The starting design is a nanobody that lies against the helices of FliT, a protein from Methylobacter, and touches them with all three of its binding loops, CDR1 to CDR3.

Target sequence: MHTKADQLLDLTRAMLAAAQSDDWDEFELQEQQRSAMLDVIFGNQDDMESAKLYLADAIEQLLLIDQEITALISQQRDLASQELRHLKHARQGNKAYQIAADDPL

Starting binder: EVQLVESGGGVVQPGRSLRLSCAASHFVILLYGMHWVRQAPGKGLEWIGNINPGGFTDYNPSLKSLVTISRDDSTNTLYLQMNSLRAEDTAIYYCARGAKYLRPNAYWGKGTLVTVSS

Computed backbone of the complex, before any changes:
């Protein structure tokens, strides 16, 4: 009986709890699940505006939580380096590009 | 299905400013980490910066004073403002939807060429 709004917020709160506990394996699991759900909800361009309206309150709450998650992540210099490497290696269906290895983060 | 289309490139004189756009479809950019990356002729990719879902931006320290990343939710568009352009800023500029920690399917646009030339 959980709405899509409730599910999104539950995943986002789980991400925050994992970040606060330094459990980055759990954080990644929860983020993957949230991203998959967002791709389903907003993947149809024709339905995007109605989905935004339906989920407006949940999106607002999600963004407030994500501000705190982002603050926690920005304190993690090693995690920022790992994110850049993941971006370099996670390309699919596009031309292959490398981020320069000597770029500062 | 996810698409990113950069625009706003072209030939520009040194010292001028330029704003690039990245129109996104089939996802809501507000909800993802979005990045700008460039590649100068004959060089590797250079990360310019990002904006995260909470609105927090982070920049390549060597470019931080020259660039600003923003977005507009109503048009689902990411922007890169570049100031005081020099010849070394000549590059193809890409936007990308990044995965924060783990995403096998990061998405890139086709790029827009910026040429800084007198």
């Amino acid at each position: 009986m959980h709405t899509k709004a409730d599910q999104l917020l539950d995943l986002t709160r789980a991400m925050l709890a994992a970040a606060q506990s330094d459990d980055w394996d759990e954080f990644e699991l929860q983020e993957q699940q949230r991203s998959a759900m967002l791709d389903v909800i907003f993947g149809n361009q024709d339905d995007m505006e109605s989905a935004k309206l339906y989920l407006a309150d949940a999106i607002e709450q999600l963004l407030l939580i994500d501000q705190e998650i982002t603050a926690l992540i920005s304190q993690q210099r090693d995690l920022a380096s790992q994110e850049l490497r993941h971006l370099k290696h996670a390309r699919q269906g596009n031309k292959a590009y490398q981020i320069a290895a000597d770029d500062p983060l | 299905e996810v698409q990113l289309v950069e625009s706003g490139g072209g030939v520009v004189q040194p010292g001028r400013s330029l704003r690039l756009s990245c129109a996104a479809s089939h996802f809501v950019i507000l909800l993802y980490g979005m990045h700008w990356v460039r590649q100068a002729p004959g060089k590797g990719l250079e990360w310019i910066g990002n904006i995260n879902p909470g609105g927090f931006t982070d920049y390549n320290p060597s470019l931080k004073s020259l660039v600003t990343i923003s977005r507009d939710d109503s048009t689902n568009t990411l922007y890169l403002q570049m100031n005081s352009l020099r010849a070394e800023d000549t590059a193809i500029y890409y936007c990308a939807r990044g995965a924060k920690y783990l995403r096998p399917n990061a998405y890139w646009g086709k790029g827009t060429l910026v040429t800084v030339s007198s």

All structures and binding changes here are computed from a model of each variant's interface, not measured. Residues are numbered sequentially along each chain, not by an antibody scheme.

In CDR1, binder Val28, Leu30 and Leu31 cover a largely nonpolar patch that includes target Leu38, Phe42, Met48 and Leu63. Binder Pro53 and Phe56 in CDR2 rest on target Asp66 and Thr70 respectively, while Arg97 in CDR3 forms a salt bridge with target Asp39. Each step mutates the parent, meaning the best design so far.

The first step combines F56I, K100G and Y101T, and the predicted effect on affinity is beneficial. Binder Ile56 stays on target Thr70 but leaves Ser74. In CDR3, Gly100 only grazes the target, much as lysine did, and Thr101 gives up the tyrosine's packing on target Phe27 and Ile73. The benefit may come from a shifted pose, which brings binder Leu31 onto target Ile59 and lets binder Asn52 hydrogen-bond to target Thr70. All three mutations are carried forward.

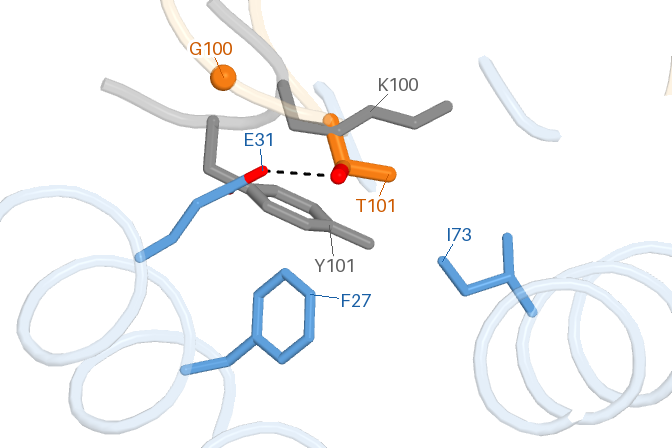
Y101T and K100G near target Phe27, Glu31 and Ile73, with the old binder laid onto the new pose, old side chains gray, new ones orange and target residues blue. Each close-up shows one of several predicted models, with close polar atoms joined by dashes; the text goes by what most predictions agree on, which may be fewer bonds.

In comparison to the parent, the binder carrying A106I shows a large predicted loss of affinity. This CDR3 alanine has no lasting target contact, yet the variant cannot be placed reliably. The contacts do not explain the loss.

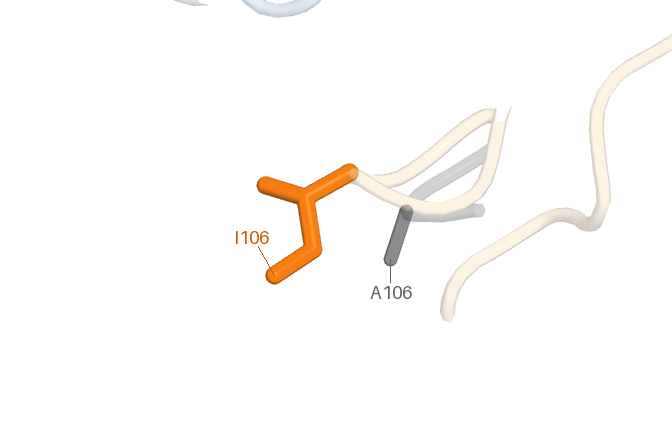
A106I, with no target residue near enough to draw.

For G33N with T101R, the model's call is that binding is up. In CDR1, Asn33 hydrogen-bonds to target Glu31, where glycine made no steady contact. Binder Arg101 does more than the threonine it replaces, bonding to target Thr70, lying against Ile73 and reaching Glu31 through its backbone. The pose adjusts, adding backbone bonds from binder Gly54 to target Asp66 and from binder Ala99 to target Ser35. This richer polar network probably helps, and the pair joins the parent.

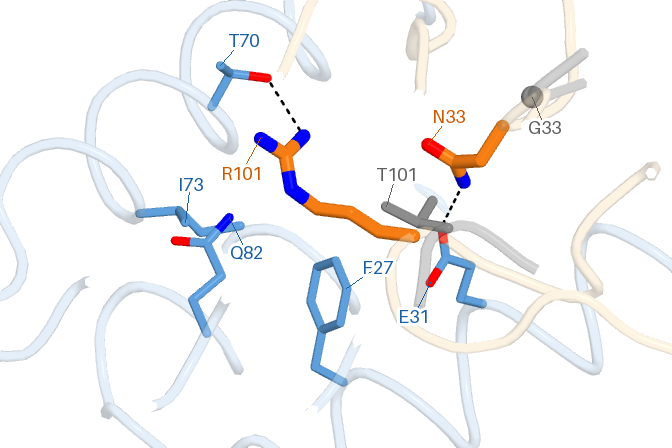
T101R and G33N with target Phe27, Glu31, Thr70 and Ile73.

Together, Y32E, P53I and G100P sharply lower this binder's modelled affinity. In the parent, Tyr32 lies on target Ser35 and Leu38 and bonds to Asp39, Pro53 rests on target Asp66, and Gly100 brushes target Glu31. The variant has no dependable pose. A carboxylate beside target Asp39 or a stiffened CDR3 could be responsible, but the effects cannot be separated.

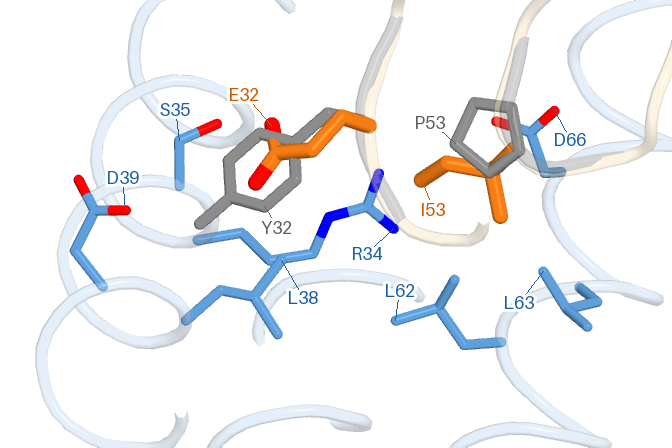
Y32E and P53I laid onto the parent's pose, near target Ser35, Leu38, Asp39 and Asp66.

By the model's reckoning, the variant with V28K and I56L is a far weaker binder than the parent. Binder Val28 had nestled among target Phe42, Met48 and Lys52, and Ile56 had touched target Thr70. No convincing complex now emerges. Placing a positive charge in a greasy site beside a target lysine is a plausible cause, though I56L may contribute.

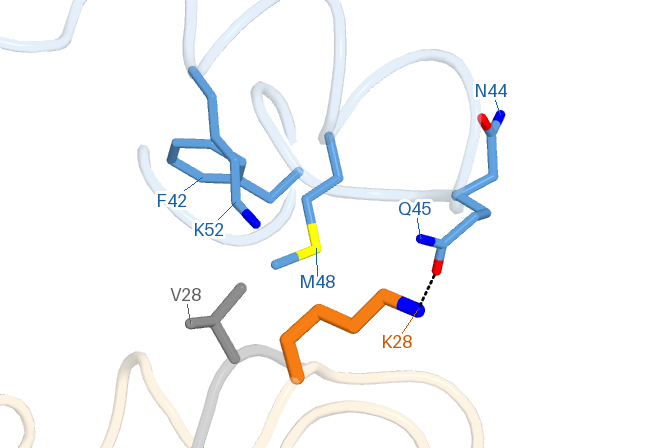
V28K among target Phe42, Met48 and Lys52.

Per the model, binding after N33D and R101F moves steeply downward. Binder Asp33 loses the bond to target Glu31, whose charge may repel it. Binder Phe101 packs broadly, including on target Met15, Phe27 and Ile69, but cannot keep arginine's hydrogen bond to Thr70. The pose shifts, and backbone bonds from binder Gly54 and Ala99 are lost. The added packing apparently does not compensate.

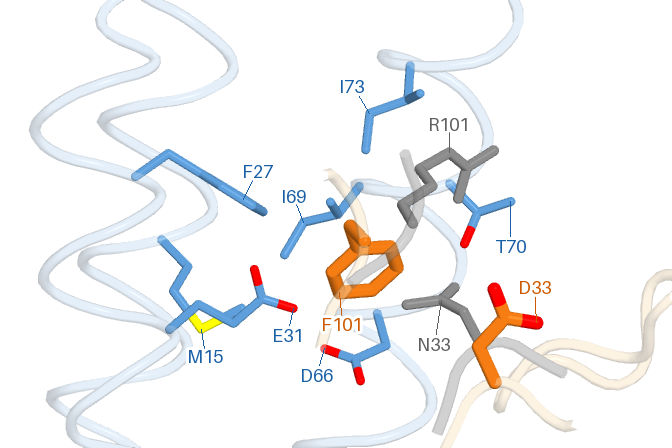
R101F and N33D with target Met15, Phe27, Glu31, Asp66 and Thr70.

The expected effect of G54L with P104L is strongly detrimental. The backbone of binder Gly54 had bonded to target Asp66 and Gln67, while Pro104 in CDR3 only skimmed target Ala90. Leucine may obstruct the close approach of CDR2, or losing proline may loosen CDR3, but the variant's placement is too uncertain to tell.

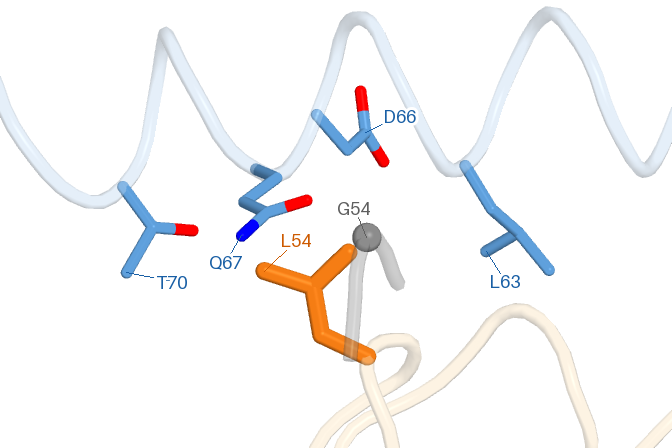
G54L beside target Leu63, Asp66, Gln67 and Thr70.

Compared with the parent, the binder carrying R103G shows a loss of predicted affinity. Arg103 in CDR3 lies against target Glu28 and forms a salt bridge with it, whereas glycine makes no stable contact. Backbone bonds from binder Gly54, Ala99 and Arg101 also go as the pose moves, suggesting that the charge pair helps seat the loops.

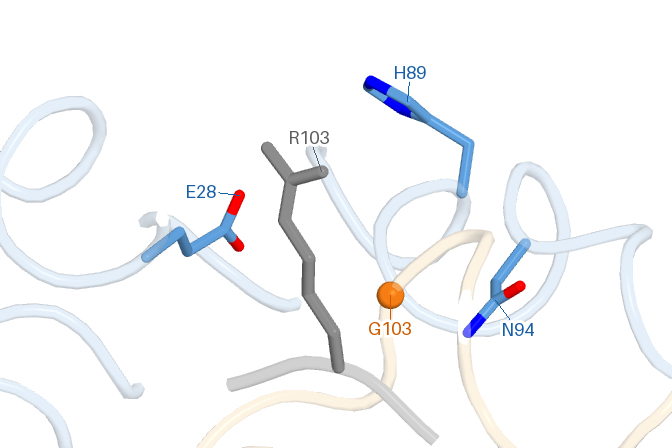
R103G with target Glu28, His89 and Asn94.

For R103D, the computed call is that binding is far down. The binder now offers a negative charge where arginine paired with target Glu28, and no reliable pose is found. Repulsion on top of the lost salt bridge would explain why aspartate fares worse than glycine.

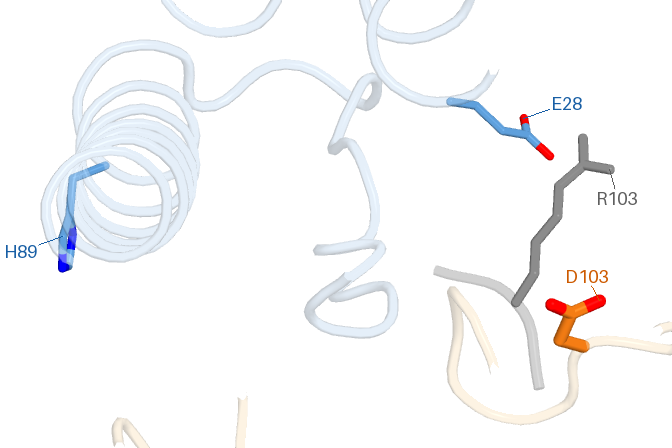
R103D with target Glu28 and His89.

Y32S raises this binder's predicted affinity. The serine in CDR1 surrenders the tyrosine's contacts with target Ser35, Leu38 and Asp39, and binder Ala99 loses its bond to target Ser35. In the resettled pose, however, the backbone of binder framework residue Asp73 bonds to target Lys52, and binder Arg101 reaches target Phe27. Removing the ring may allow a better overall fit, and Y32S is kept.

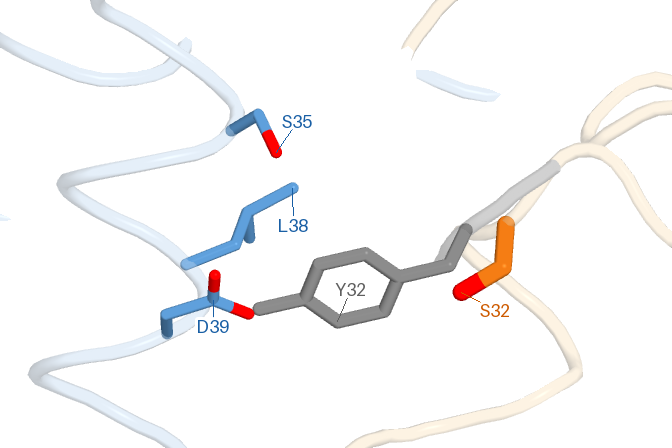
Y32S beside target Ser35, Leu38 and Asp39.

By the model's reckoning, the variant with P53N and R101L binds much more weakly than the parent. Binder Asn53 keeps proline's contact with target Asp66, adds a hydrogen bond to it and touches Leu63. Binder Leu101 packs against target Asp66 and Ile69, but lacks arginine's salt bridge to Asp66, bond to Thr70 and packing on Phe27 and Ile73. As with phenylalanine, a nonpolar residue here accompanies a loss, though neither is tested alone.

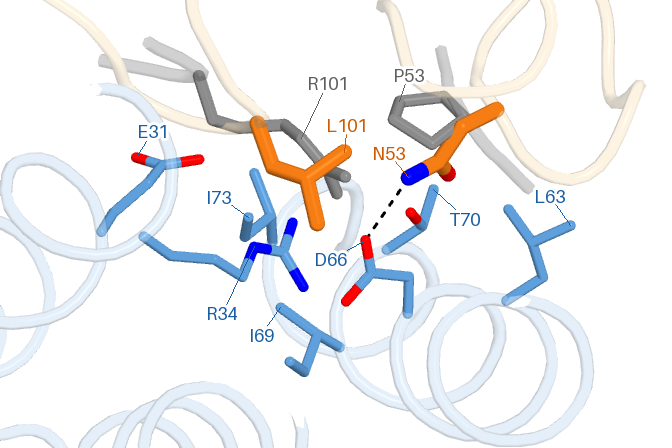
R101L and P53N with target Glu31, Leu63, Asp66, Ile69 and Thr70.

Per the model, binding after N105P moves upward, and this variant becomes the parent. Asn105 in CDR3 scarcely reaches target Ala90, and proline has no persistent contact, so contacts do not account for the gain. Proline may hold the loop in a suitable shape.

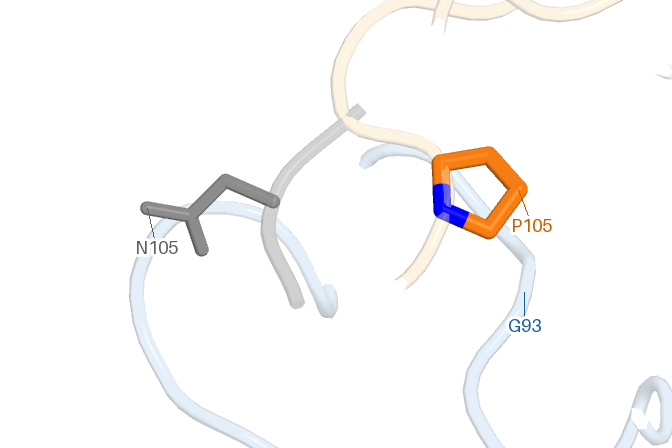
N105P near target Gly93, with the old binder laid onto the new pose.

The predicted effect of F27M with A106L is severely detrimental. Both binder sites are marginal in the parent, with Phe27 grazing target Phe42 and Met48, and Ala106 grazing target Gln98. The variant nonetheless has no well-defined pose. The echo of A106I suggests little room at binder position 106, although F27M could also disturb CDR1.

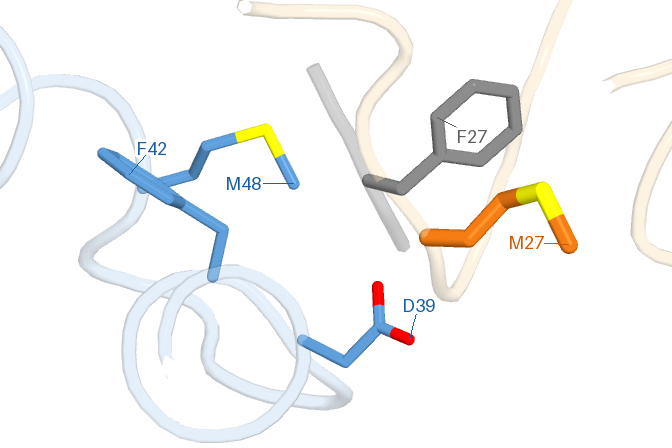
F27M near target Asp39, Phe42 and Met48.

Relative to the parent, the binder carrying N50D shows a large loss of computed affinity. Asn50 in CDR2 has no steady partner on the target, and aspartate only brushes target His86. The damage seems indirect, since the altered pose breaks the bond from binder Gly54 to target Asp66 and parts binder Asp73 from target Lys52.

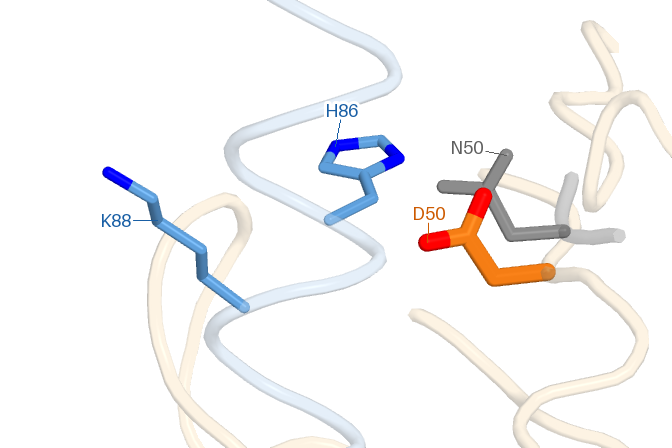
N50D with target His86 and Lys88.

For R101H, the model's call is that binding is up. Binder His101 retains arginine's packing on target Phe27 and Ile73 and its backbone bond to Glu31. It trades the Asp66 salt bridge and Thr70 bond for side-chain hydrogen bonds to target Glu31 and Asp66. A compact polar ring seems to suit this mix of acidic and nonpolar neighbors. As the pose shifts, binder Leu31 reaches target Leu62, Ile56 meets target Gln67, and Asp58 pairs with target Arg77. The mutation is retained.

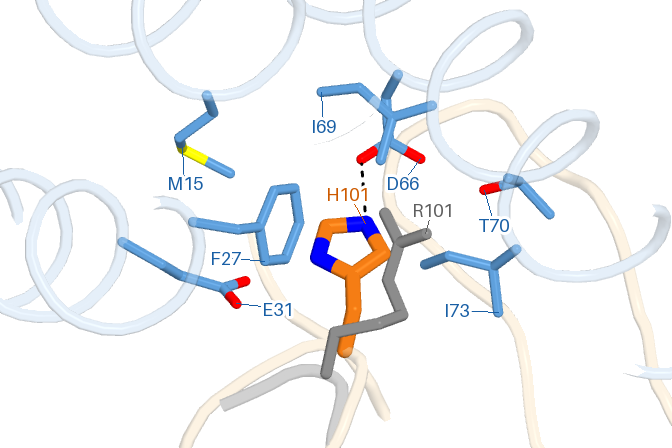
R101H among target Phe27, Glu31, Asp66, Thr70 and Ile73.

I56R leaves this binder's expected affinity about unchanged. Binder Arg56 still lies on target Thr70 and exchanges packing on Gln67 for a hydrogen bond to Ser74, while binder Asn52 loses its bond to target Thr70. Gains and losses appear to cancel, and the parent keeps isoleucine.

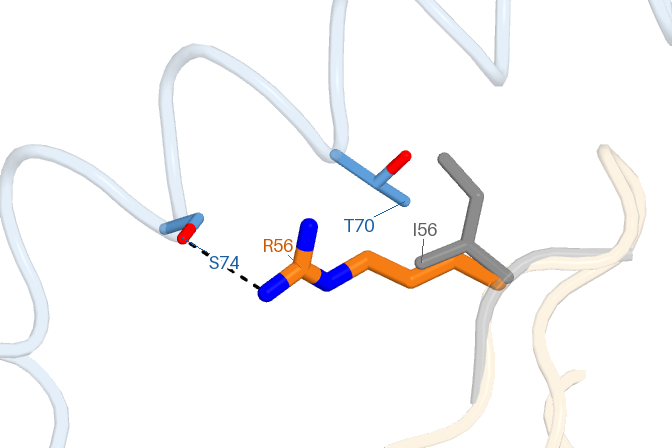
I56R near target Thr70 and Ser74, with the old binder laid onto the new pose.

The best design of the series carries Y32S, G33N, F56I, K100G, Y101H and N105P relative to the start. Its interface is modelled with confidence, and it is predicted to bind far better than the starting design.

Final binder: EVQLVESGGGVVQPGRSLRLSCAASHFVILLSNMHWVRQAPGKGLEWIGNINPGGITDYNPSLKSLVTISRDDSTNTLYLQMNSLRAEDTAIYYCARGAGHLRPPAYWGKGTLVTVSS

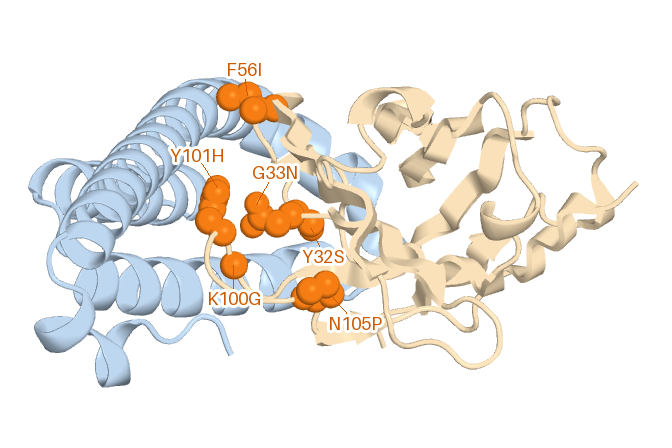
The final complex, with the target pale blue, the binder pale orange and side chains that differ from the start as orange spheres.

Against FliT, the predictions favor nonpolar side chains at binder positions 28, 30 and 31, covering the patch around target Phe42, Ile59 and Leu63. In CDR2 they favor Pro53 and Gly54 close against target Asp66, while position 56 accepts isoleucine or arginine. In CDR3 they favor histidine at 101 to bridge target Glu31 and Asp66, leucine at 102 against target Trp24 and Phe27, and arginine at 103 facing target Glu28. Binder Arg97, Asp58 and Asp73 complement target Asp39, Arg77 and Lys52 respectively, though none is varied here. Serine at binder position 32 and proline at 105 help without steady contact. The clearest things to avoid in the binder are an acid at 50 or 103, loss of Arg103 and bulk at 106. A charge at 28 and a purely nonpolar residue at 101 also look unfavorable, but that evidence comes only from combined mutations.